# Designing a nanobody against a DUF2853 family protein

The target was a DUF2853 family protein from Flavobacteriaceae: MSKLDEKVGQYIEDVTKIVDKPDIDLLRKIAESMGPSIYNSDANTVASSDEEELKRVRKNFLVGKLGMEDSDKLNIAINAVIEKYGKSNRNKHRVVVYYLLTKYFNKEQVFK

The starting nanobody, numbered sequentially along its chain: QVQLVESGGGLVQAGGSLRLSCAASGFTGDLYVMHWYRQAPGKEREWVAAILLSSGIIHYADSVKGRFTISRDNAKNTVYLQMNSLKPEDTAVYYCNVEEYTDGTLFRTYWGQGTQVTVSA

Folding the sequences together gives this model.
Amino acid sequence: MSKLDEKVGQYIEDVTKIVDKPDIDLLRKIAESMGPSIYNSDANTVASSDEEELKRVRKNFLVGKLGMEDSDKLNIAINAVIEKYGKSNRNKHRVVVYYLLTKYFNKEQVFK
Amino acid sequence: QVQLVESGGGLVQAGGSLRLSCAASGFTGDLYVMHWYRQAPGKEREWVAAILLSSGIIHYADSVKGRFTISRDNAKNTVYLQMNSLKPEDTAVYYCNVEEYTDGTLFRTYWGQGTQVTVSA
């Protein structure tokens, strides 16, 4: 069992609680695209109460990876995804946040 | 079927105020985002503001922050845009837009017919 397989297993646990029809292949491809950062506890979660962290999600993922036009409009999507993941879960996996945003904007093709 | 009806547009002098309404019906999904957009003649449609209907979280475009306020009346399924300190640059057709999400995925997008706002110098 690879380190990646173990991490993807953790992401699957969360995603299956959030959505009815999880796309496991997409989830794995997003994890692969993030590289070694998924193994770094300082970098592999999103603190949803941290405004600067949410700005980095917008700049680095939505704009930088998904190719979205940078705009304050993107902030509402981040809020919607955080709400969908669950308010009480303080340690949200970054891969799962990115998965939900990819689905939010129908940007699956970025990870083919 | 979701239906959107905008109202409240009109002619106003610079510095004046208008309040736009977007009445919505027919919601069946689990998550909705309501947006205001505007489009001036010959220009691309511009995002103005949005509200996440479940939590009431609101965001504004920089060009309208401090002058425009979005609010809602969930009992009436109505979102409002209060526009203060209006400038000639705010002249546009204003559109209500709703994005419906089901199971975390964008399911459908709805647009109203638009309401004209004209700000004279």
């Amino acid at each position: 069992m690879s380190k990646l397989d173990e991490k993807v297993g953790q992401y699957i646990e969360d995603v299956t609680k959030i959505v009815d029809k999880p796309d496991i292949d997409l989830l794995r491809k997003i994890a692969e695209s993030m590289g070694p950062s998924i193994y770094n506890s300082d970098a592999n979660t999103v603190a949803s109460s941290d405004e600067e962290e949410l700005k980095r999600v917008r700049k680095n993922f939505l704009v930088g990876k998904l190719g979205m036009e940078d705009s304050d409009k993107l902030n509402i999507a981040i809020n919607a995804v955080i709400e969908k993941y669950g308010k009480s879960n303080r340690n949200k996996h970054r891969v799962v946040v990115y998965y939900l945003l990819t689905k939010y904007f129908n940007k699956e093709q970025v990870f083919k | 079927q979701v239906q959107l009806v905008e109202s409240g547009g009109g002619l106003v002098q610079a510095g004046g105020s208008l309040r736009l309404s977007c009445a919505a019906s027919g919601f069946t999904g689990d998550l909705y985002v309501m947006h205001w957009y505007r489009q001036a003649p010959g220009k691309e449609r511009e995002w103005v503001a949005a509200i996440l209907l479940s939590s009431g979280i609101i965001h504004y475009a920089d060009s309208v922050k401090g002058r425009f306020t979005i609010s809602r009346d969930n009992a009436k399924n109505t979102v409002y845009l209060q526009m203060n300190s209006l400038k000639p640059e705010d002249t546009a057709v204003y559109y209500c837009n709703v994005e419906e999400y089901t199971d975390g995925t964008l399911f459908r997008t709805y647009w109203g017919q638009g309401t004209q706002v004209t700000v004279s110098a």

Every structure and outcome here was predicted by computer, and no binding was measured.

## The CDR3 and CDR2 loops

The first variant carried Leu106→Gly in the binder's CDR3, and predicted binding improved. The leucine had only grazed the target's Lys103, Tyr104 and Asn106, and glycine made no lasting contact. Shedding a marginal side chain may have let the loop settle, though the contacts do not explain the gain. This became the running best.

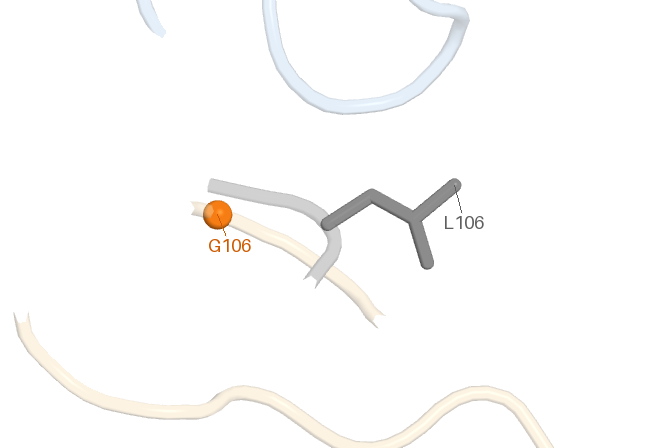
Leu106→Gly with the old binder laid onto the new pose and no target residue near enough to draw; close-ups show old side chains in gray, new ones in orange and target residues in blue. The close-ups each come from a single predicted structure, whose polar contacts are dashed; the text counts only contacts that most of the models share.

Ser54→Ile, in CDR2, sharply reduced predicted binding. The serine had hydrogen-bonded to the target's Glu83, and with isoleucine the nanobody could not be placed reliably. A branched hydrocarbon offers a carboxylate no hydrogen bond, which may be why.

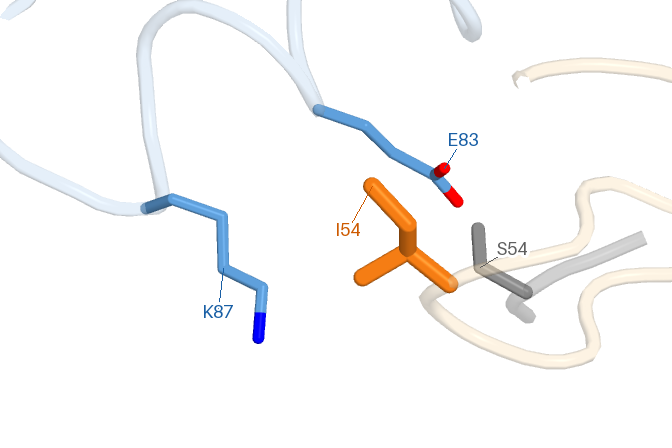
Ser54→Ile beside target Glu83 and Lys87.

Next came Ile57→Leu in CDR2 with Asp103→His in CDR3, and predicted binding fell. Leucine rested against the target's Asn79 as isoleucine had. Histidine gave up the aspartate's salt bridge to target Lys84, escaped the like charge of Asp20, and hydrogen-bonded to the backbone at Ile18 and Asp20. The binder's His59 also lost its hydrogen bond to Asn79. Neither mutation can be blamed individually.

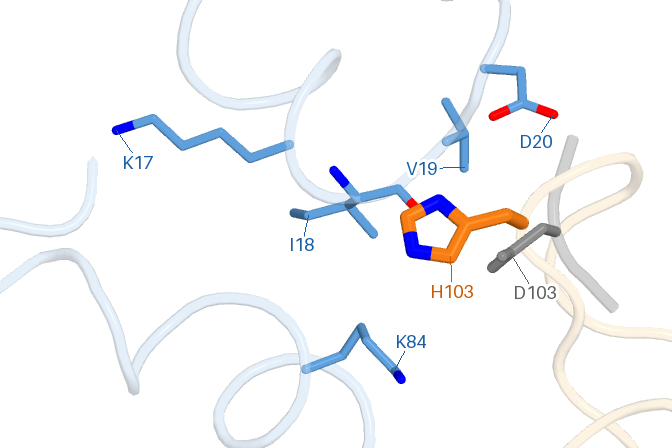
Asp103→His with target Ile18, Val19, Asp20 and Lys84.

Pairing Val33→Glu in CDR1 with Tyr101→Phe in CDR3 greatly reduced predicted binding. The valine had touched the target's Ile76, and the tyrosine had lain against Val19 and Lys84; the variant had no dependable pose. A charge pressed against hydrophobic Ile76 is a plausible cause, but the loss of the tyrosine hydroxyl could also matter.

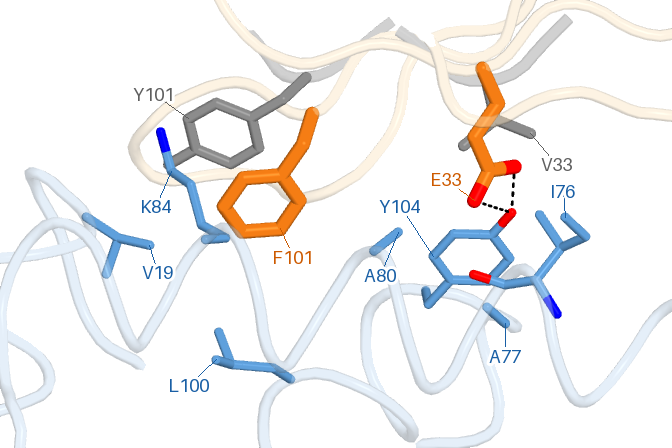
Val33→Glu and Tyr101→Phe among target Val19, Ile76, Lys84 and Tyr104.

With Glu99→Asp and Thr109→Asn, both in CDR3, predicted binding improved. The shorter aspartate preserved the glutamate's hydrogen bond and packing with the target's Tyr104, while neither residue at binder position 109 made steady contact. A shorter acid has less flexibility to lose on binding, but the pair was never separated and the contacts reveal no cause. Both mutations joined the running best.

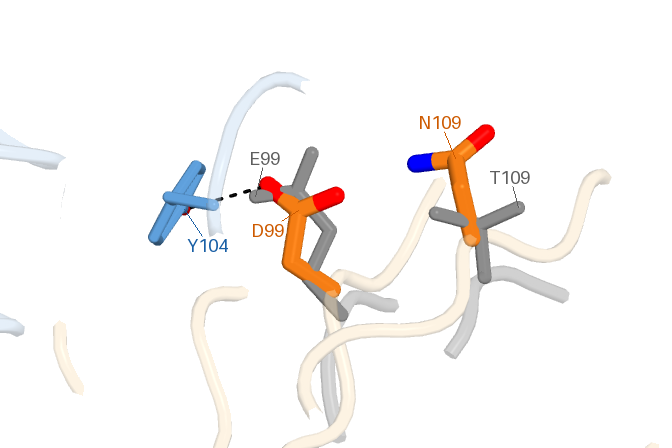
Glu99→Asp and Thr109→Asn with target Tyr104.

## CDR2 against the target helix

Leu52→Tyr caused a large drop in predicted binding. The leucine had nestled against Asn79, Ala80 and Glu83 on a target helix, and the tyrosine variant found no convincing placement. Its longer, rigid ring was probably too large for that space.

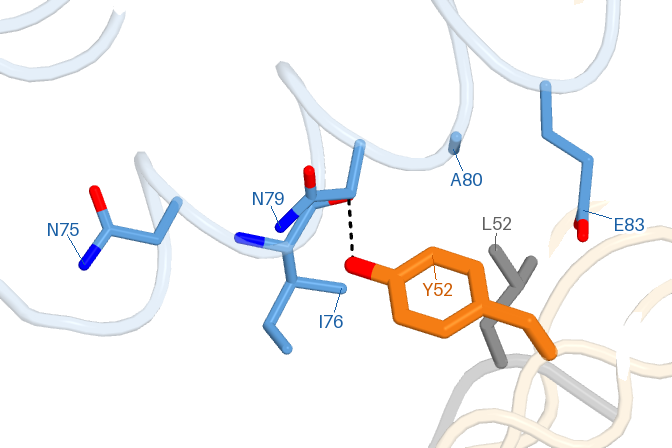
Leu52→Tyr near target Ile76, Asn79, Ala80 and Glu83.

Predicted binding also fell steeply with Leu52→Trp plus Ser54→Lys. The leucine's helix packing and the serine's hydrogen bond to target Glu83 gave way to an uncertain pose. Lysine could in principle pair with Glu83, but it did not rescue a variant carrying an even bulkier ring. Their separate effects are unknown.

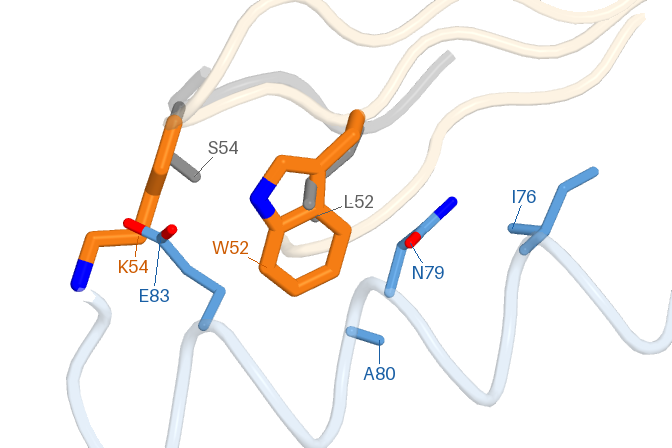
Leu52→Trp and Ser54→Lys near target Asn79, Ala80 and Glu83.

Leu52→Gly removed the side chain altogether and reduced predicted binding. In place of the leucine's packing, glycine only brushed target Glu83, and the nanobody adopted a different pose. Taken with the aromatic variants, this suggests that the site needs filling by a side chain of moderate size.

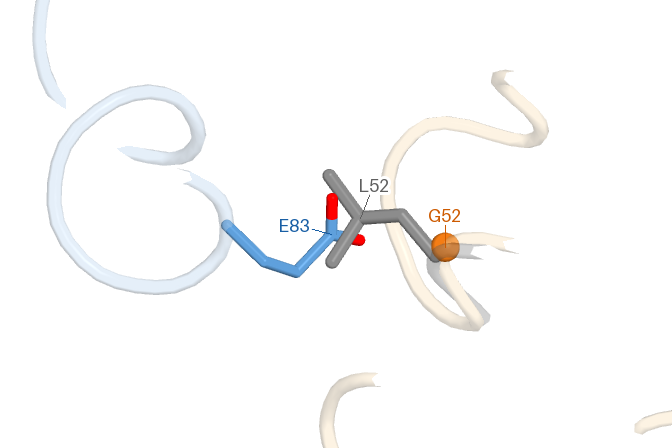
Leu52→Gly and target Glu83, with the old binder laid onto the new pose.

## CDR3 near the target's Asp20 and Tyr104

Gly104→Ser in the binder improved predicted binding. Glycine had lightly touched target Asp20, and serine had no steady contact. Elsewhere, the binder's Tyr37 gained a hydrogen bond to Lys73, Tyr101 met Val19, and Asp103 settled against Asp20. Binder Asp103 lost its salt bridge to Lys84, and Leu31 left Glu83. Serine may have acted indirectly by restricting the loop's shape. It was carried into the running best.

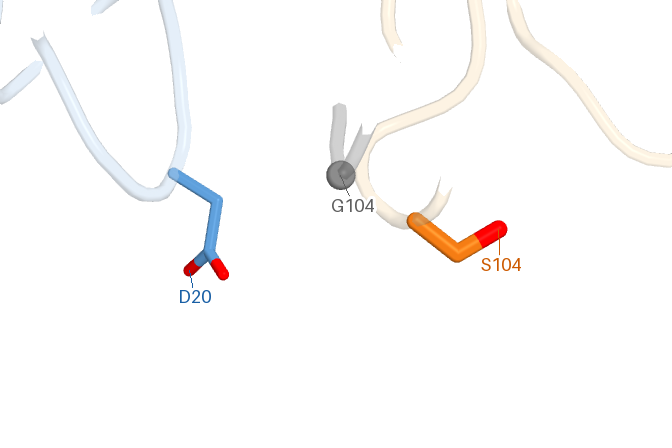
Gly104→Ser near target Asp20.

Phe107→Met, further along CDR3, reduced predicted binding considerably. The phenyl ring had lain against the target's Lys103 and Tyr104. Methionine retained Tyr104 and added a backbone hydrogen bond to Asn106, but lost Lys103. The binder's Asp30 also lost its salt bridge to Lys84, which paired with binder Asp103 instead. A flexible chain may anchor this loop less well than a flat ring.

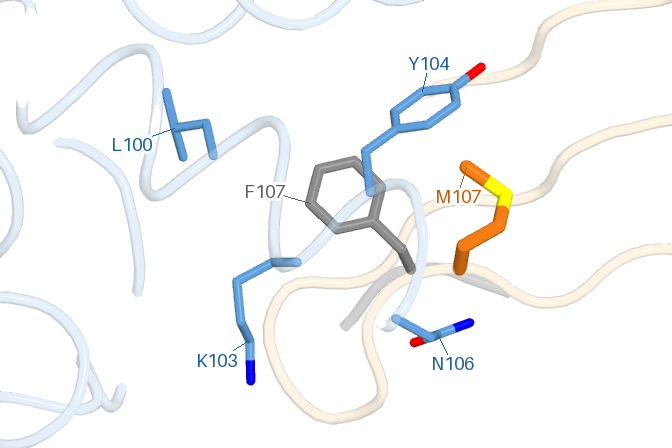
Phe107→Met with target Leu100, Lys103, Tyr104 and Asn106.

Phe107→Trp left predicted binding essentially unchanged. Tryptophan stayed against target Tyr104 and reached Ala80 in place of Lys103, while the hydrogen bond from binder Tyr37 to Lys73 disappeared. The site appeared to accept a larger aromatic without rewarding it, so the running best kept phenylalanine.

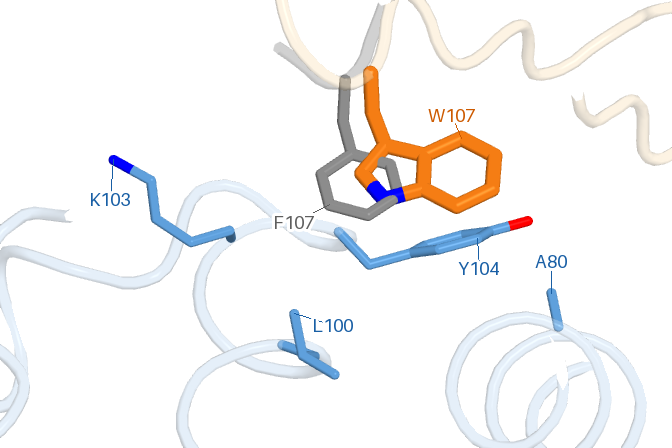
Phe107→Trp with target Ala80, Leu100, Lys103 and Tyr104.

## CDR2 beside the target's Ile76

Predicted binding declined with Ile51→Glu. Both side chains made only glancing contact with target Ile76, so direct contacts explain little. This position usually points into a nanobody's own core, where a charge could disturb the support for CDR2.

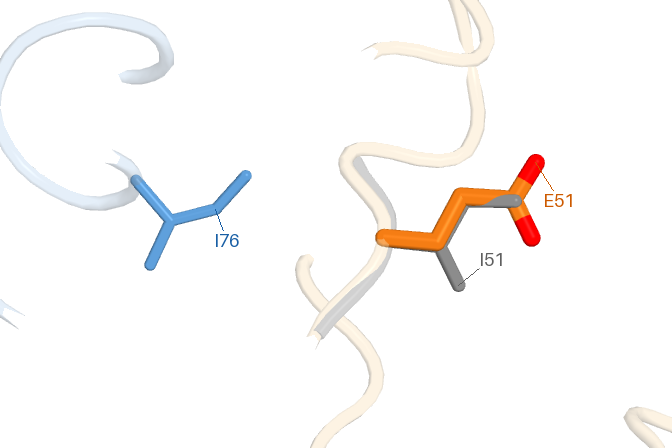
Ile51→Glu near target Ile76.

Next door, Ala50→Met lowered predicted binding drastically. Alanine's methyl group had sat against target Ile76, whereas methionine left the complex without a reliable arrangement. Both are hydrophobic, so lack of room is the likelier explanation.

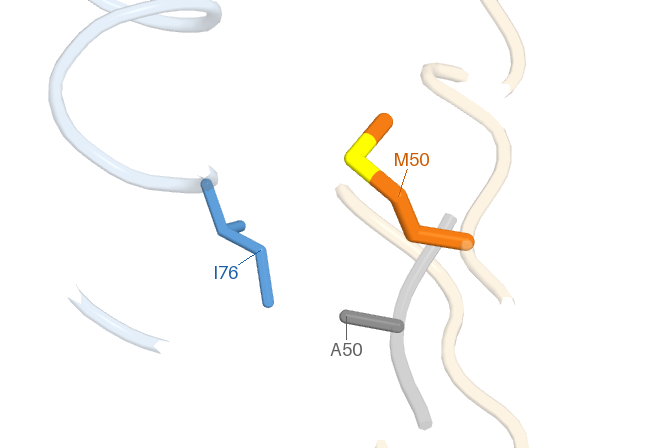
Ala50→Met beside target Ile76.

## Aromatic and polar contacts across the loops

Tyr101→Val in CDR3 reduced predicted binding. Tyrosine had spanned the target's Val19 and Lys84, but valine reached only Lys84. The binder's Asp103 also traded its packing against Asp20 for a backbone hydrogen bond, with the like charges now close together. Valine was probably too short to hold both parts of the surface.

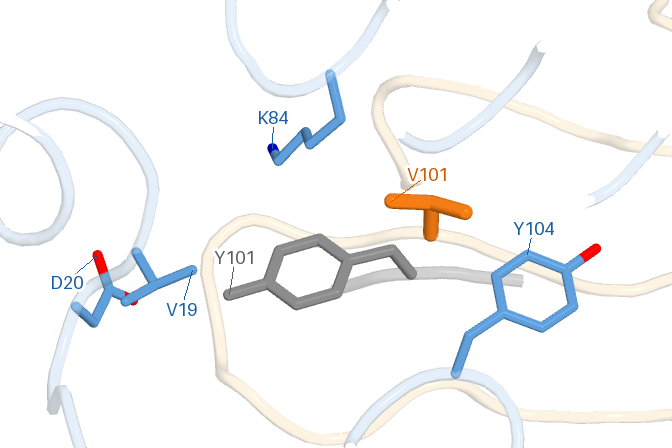
Tyr101→Val with target Val19, Asp20, Lys84 and Tyr104.

Combining His59→Asp in CDR2 with Phe107→Leu in CDR3 brought a steep fall in predicted binding. Histidine had touched target Asn75 and Ile76 and hydrogen-bonded to Asn79; aspartate made only a hydrogen bond to Asn75. Leucine kept target Tyr104 but shifted from Lys103 toward Phe105 and Asn106. The binder also lost the Asp30 salt bridge to Lys84 and the Asp99 hydrogen bond to Tyr104. This echoes the methionine variant, although either mutation could be responsible.

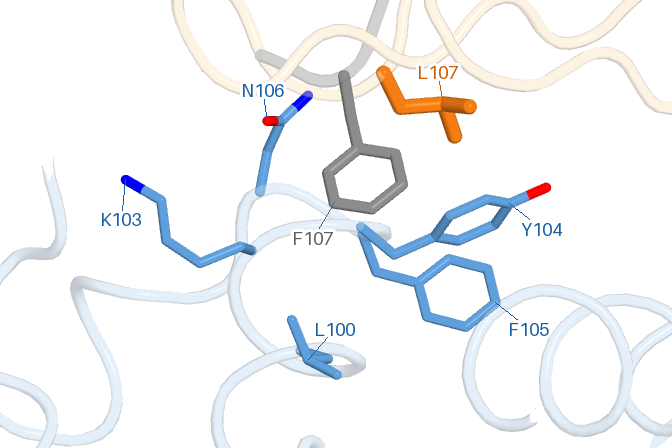
Phe107→Leu with target Lys103, Tyr104, Phe105 and Asn106.

Asp30→Glu in CDR1 strongly reduced predicted binding. Aspartate had formed a salt bridge with target Lys84, while glutamate, just one methylene longer, found no stable partner. The binder's Leu31 slipped off Ala80, Tyr37 lost Lys73, and Phe107 moved from Lys103 to Lys84. The placement of the charge seems to have mattered, since keeping an acid was not enough.

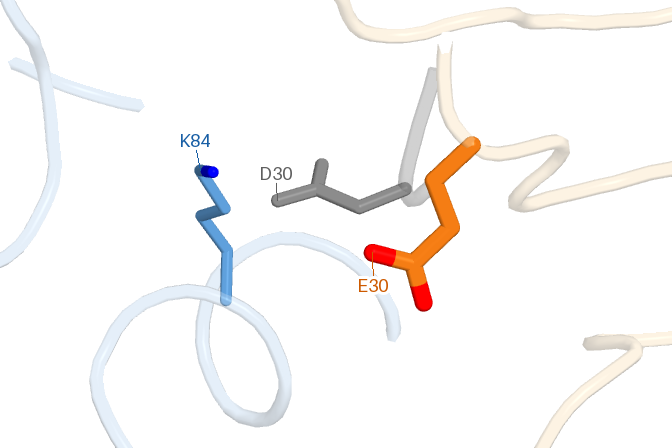
Asp30→Glu near target Lys84.

## The interface as a whole

The best design overall carried Glu99→Asp, Gly104→Ser, Leu106→Gly and Thr109→Asn, all in CDR3. Its predicted binding was much improved over the start, and its interface was modelled with confidence.

Its sequence: QVQLVESGGGLVQAGGSLRLSCAASGFTGDLYVMHWYRQAPGKEREWVAAILLSSGIIHYADSVKGRFTISRDNAKNTVYLQMNSLKPEDTAVYYCNVDEYTDSTGFRNYWGQGTQVTVSA

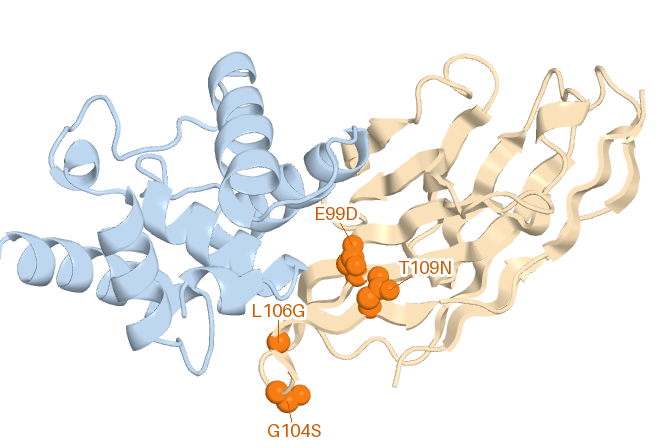
The final complex, with the target in pale blue, the binder in pale orange and side chains that differ from the start as orange spheres.

The predictions favor a close fit along the target's helical stretch from Asp72 to Lys84. Around target Ile76, that means small hydrophobic residues at binder positions 33 and 50. Against Asn79, Ala80 and Glu83, it means a medium-sized one, Leu52. Binder Ser54 and Ser55 offer small hydrogen-bond donors to Glu83, His59 bonds to Asn79, and the short acid Asp30 pairs with Lys84. Framework Tyr37 and Trp47 cover the Asp72 and Lys73 end, though neither was varied.

In CDR3, the predictions favor Tyr101 spanning target Val19 and Lys84, and an aromatic at binder position 107 against target Tyr104, which also hydrogen-bonds to binder Asp99. The gains came from variants whose mutated residues added no direct contact, suggesting that loop shape is worth tuning.

The changes to avoid, by these predictions, are extra bulk at binder positions 50 and 52, an empty position 52, a charge at 51, a hydrophobic residue at 54, a longer acid at 30, and aliphatic replacements for the rings at 101 and 107.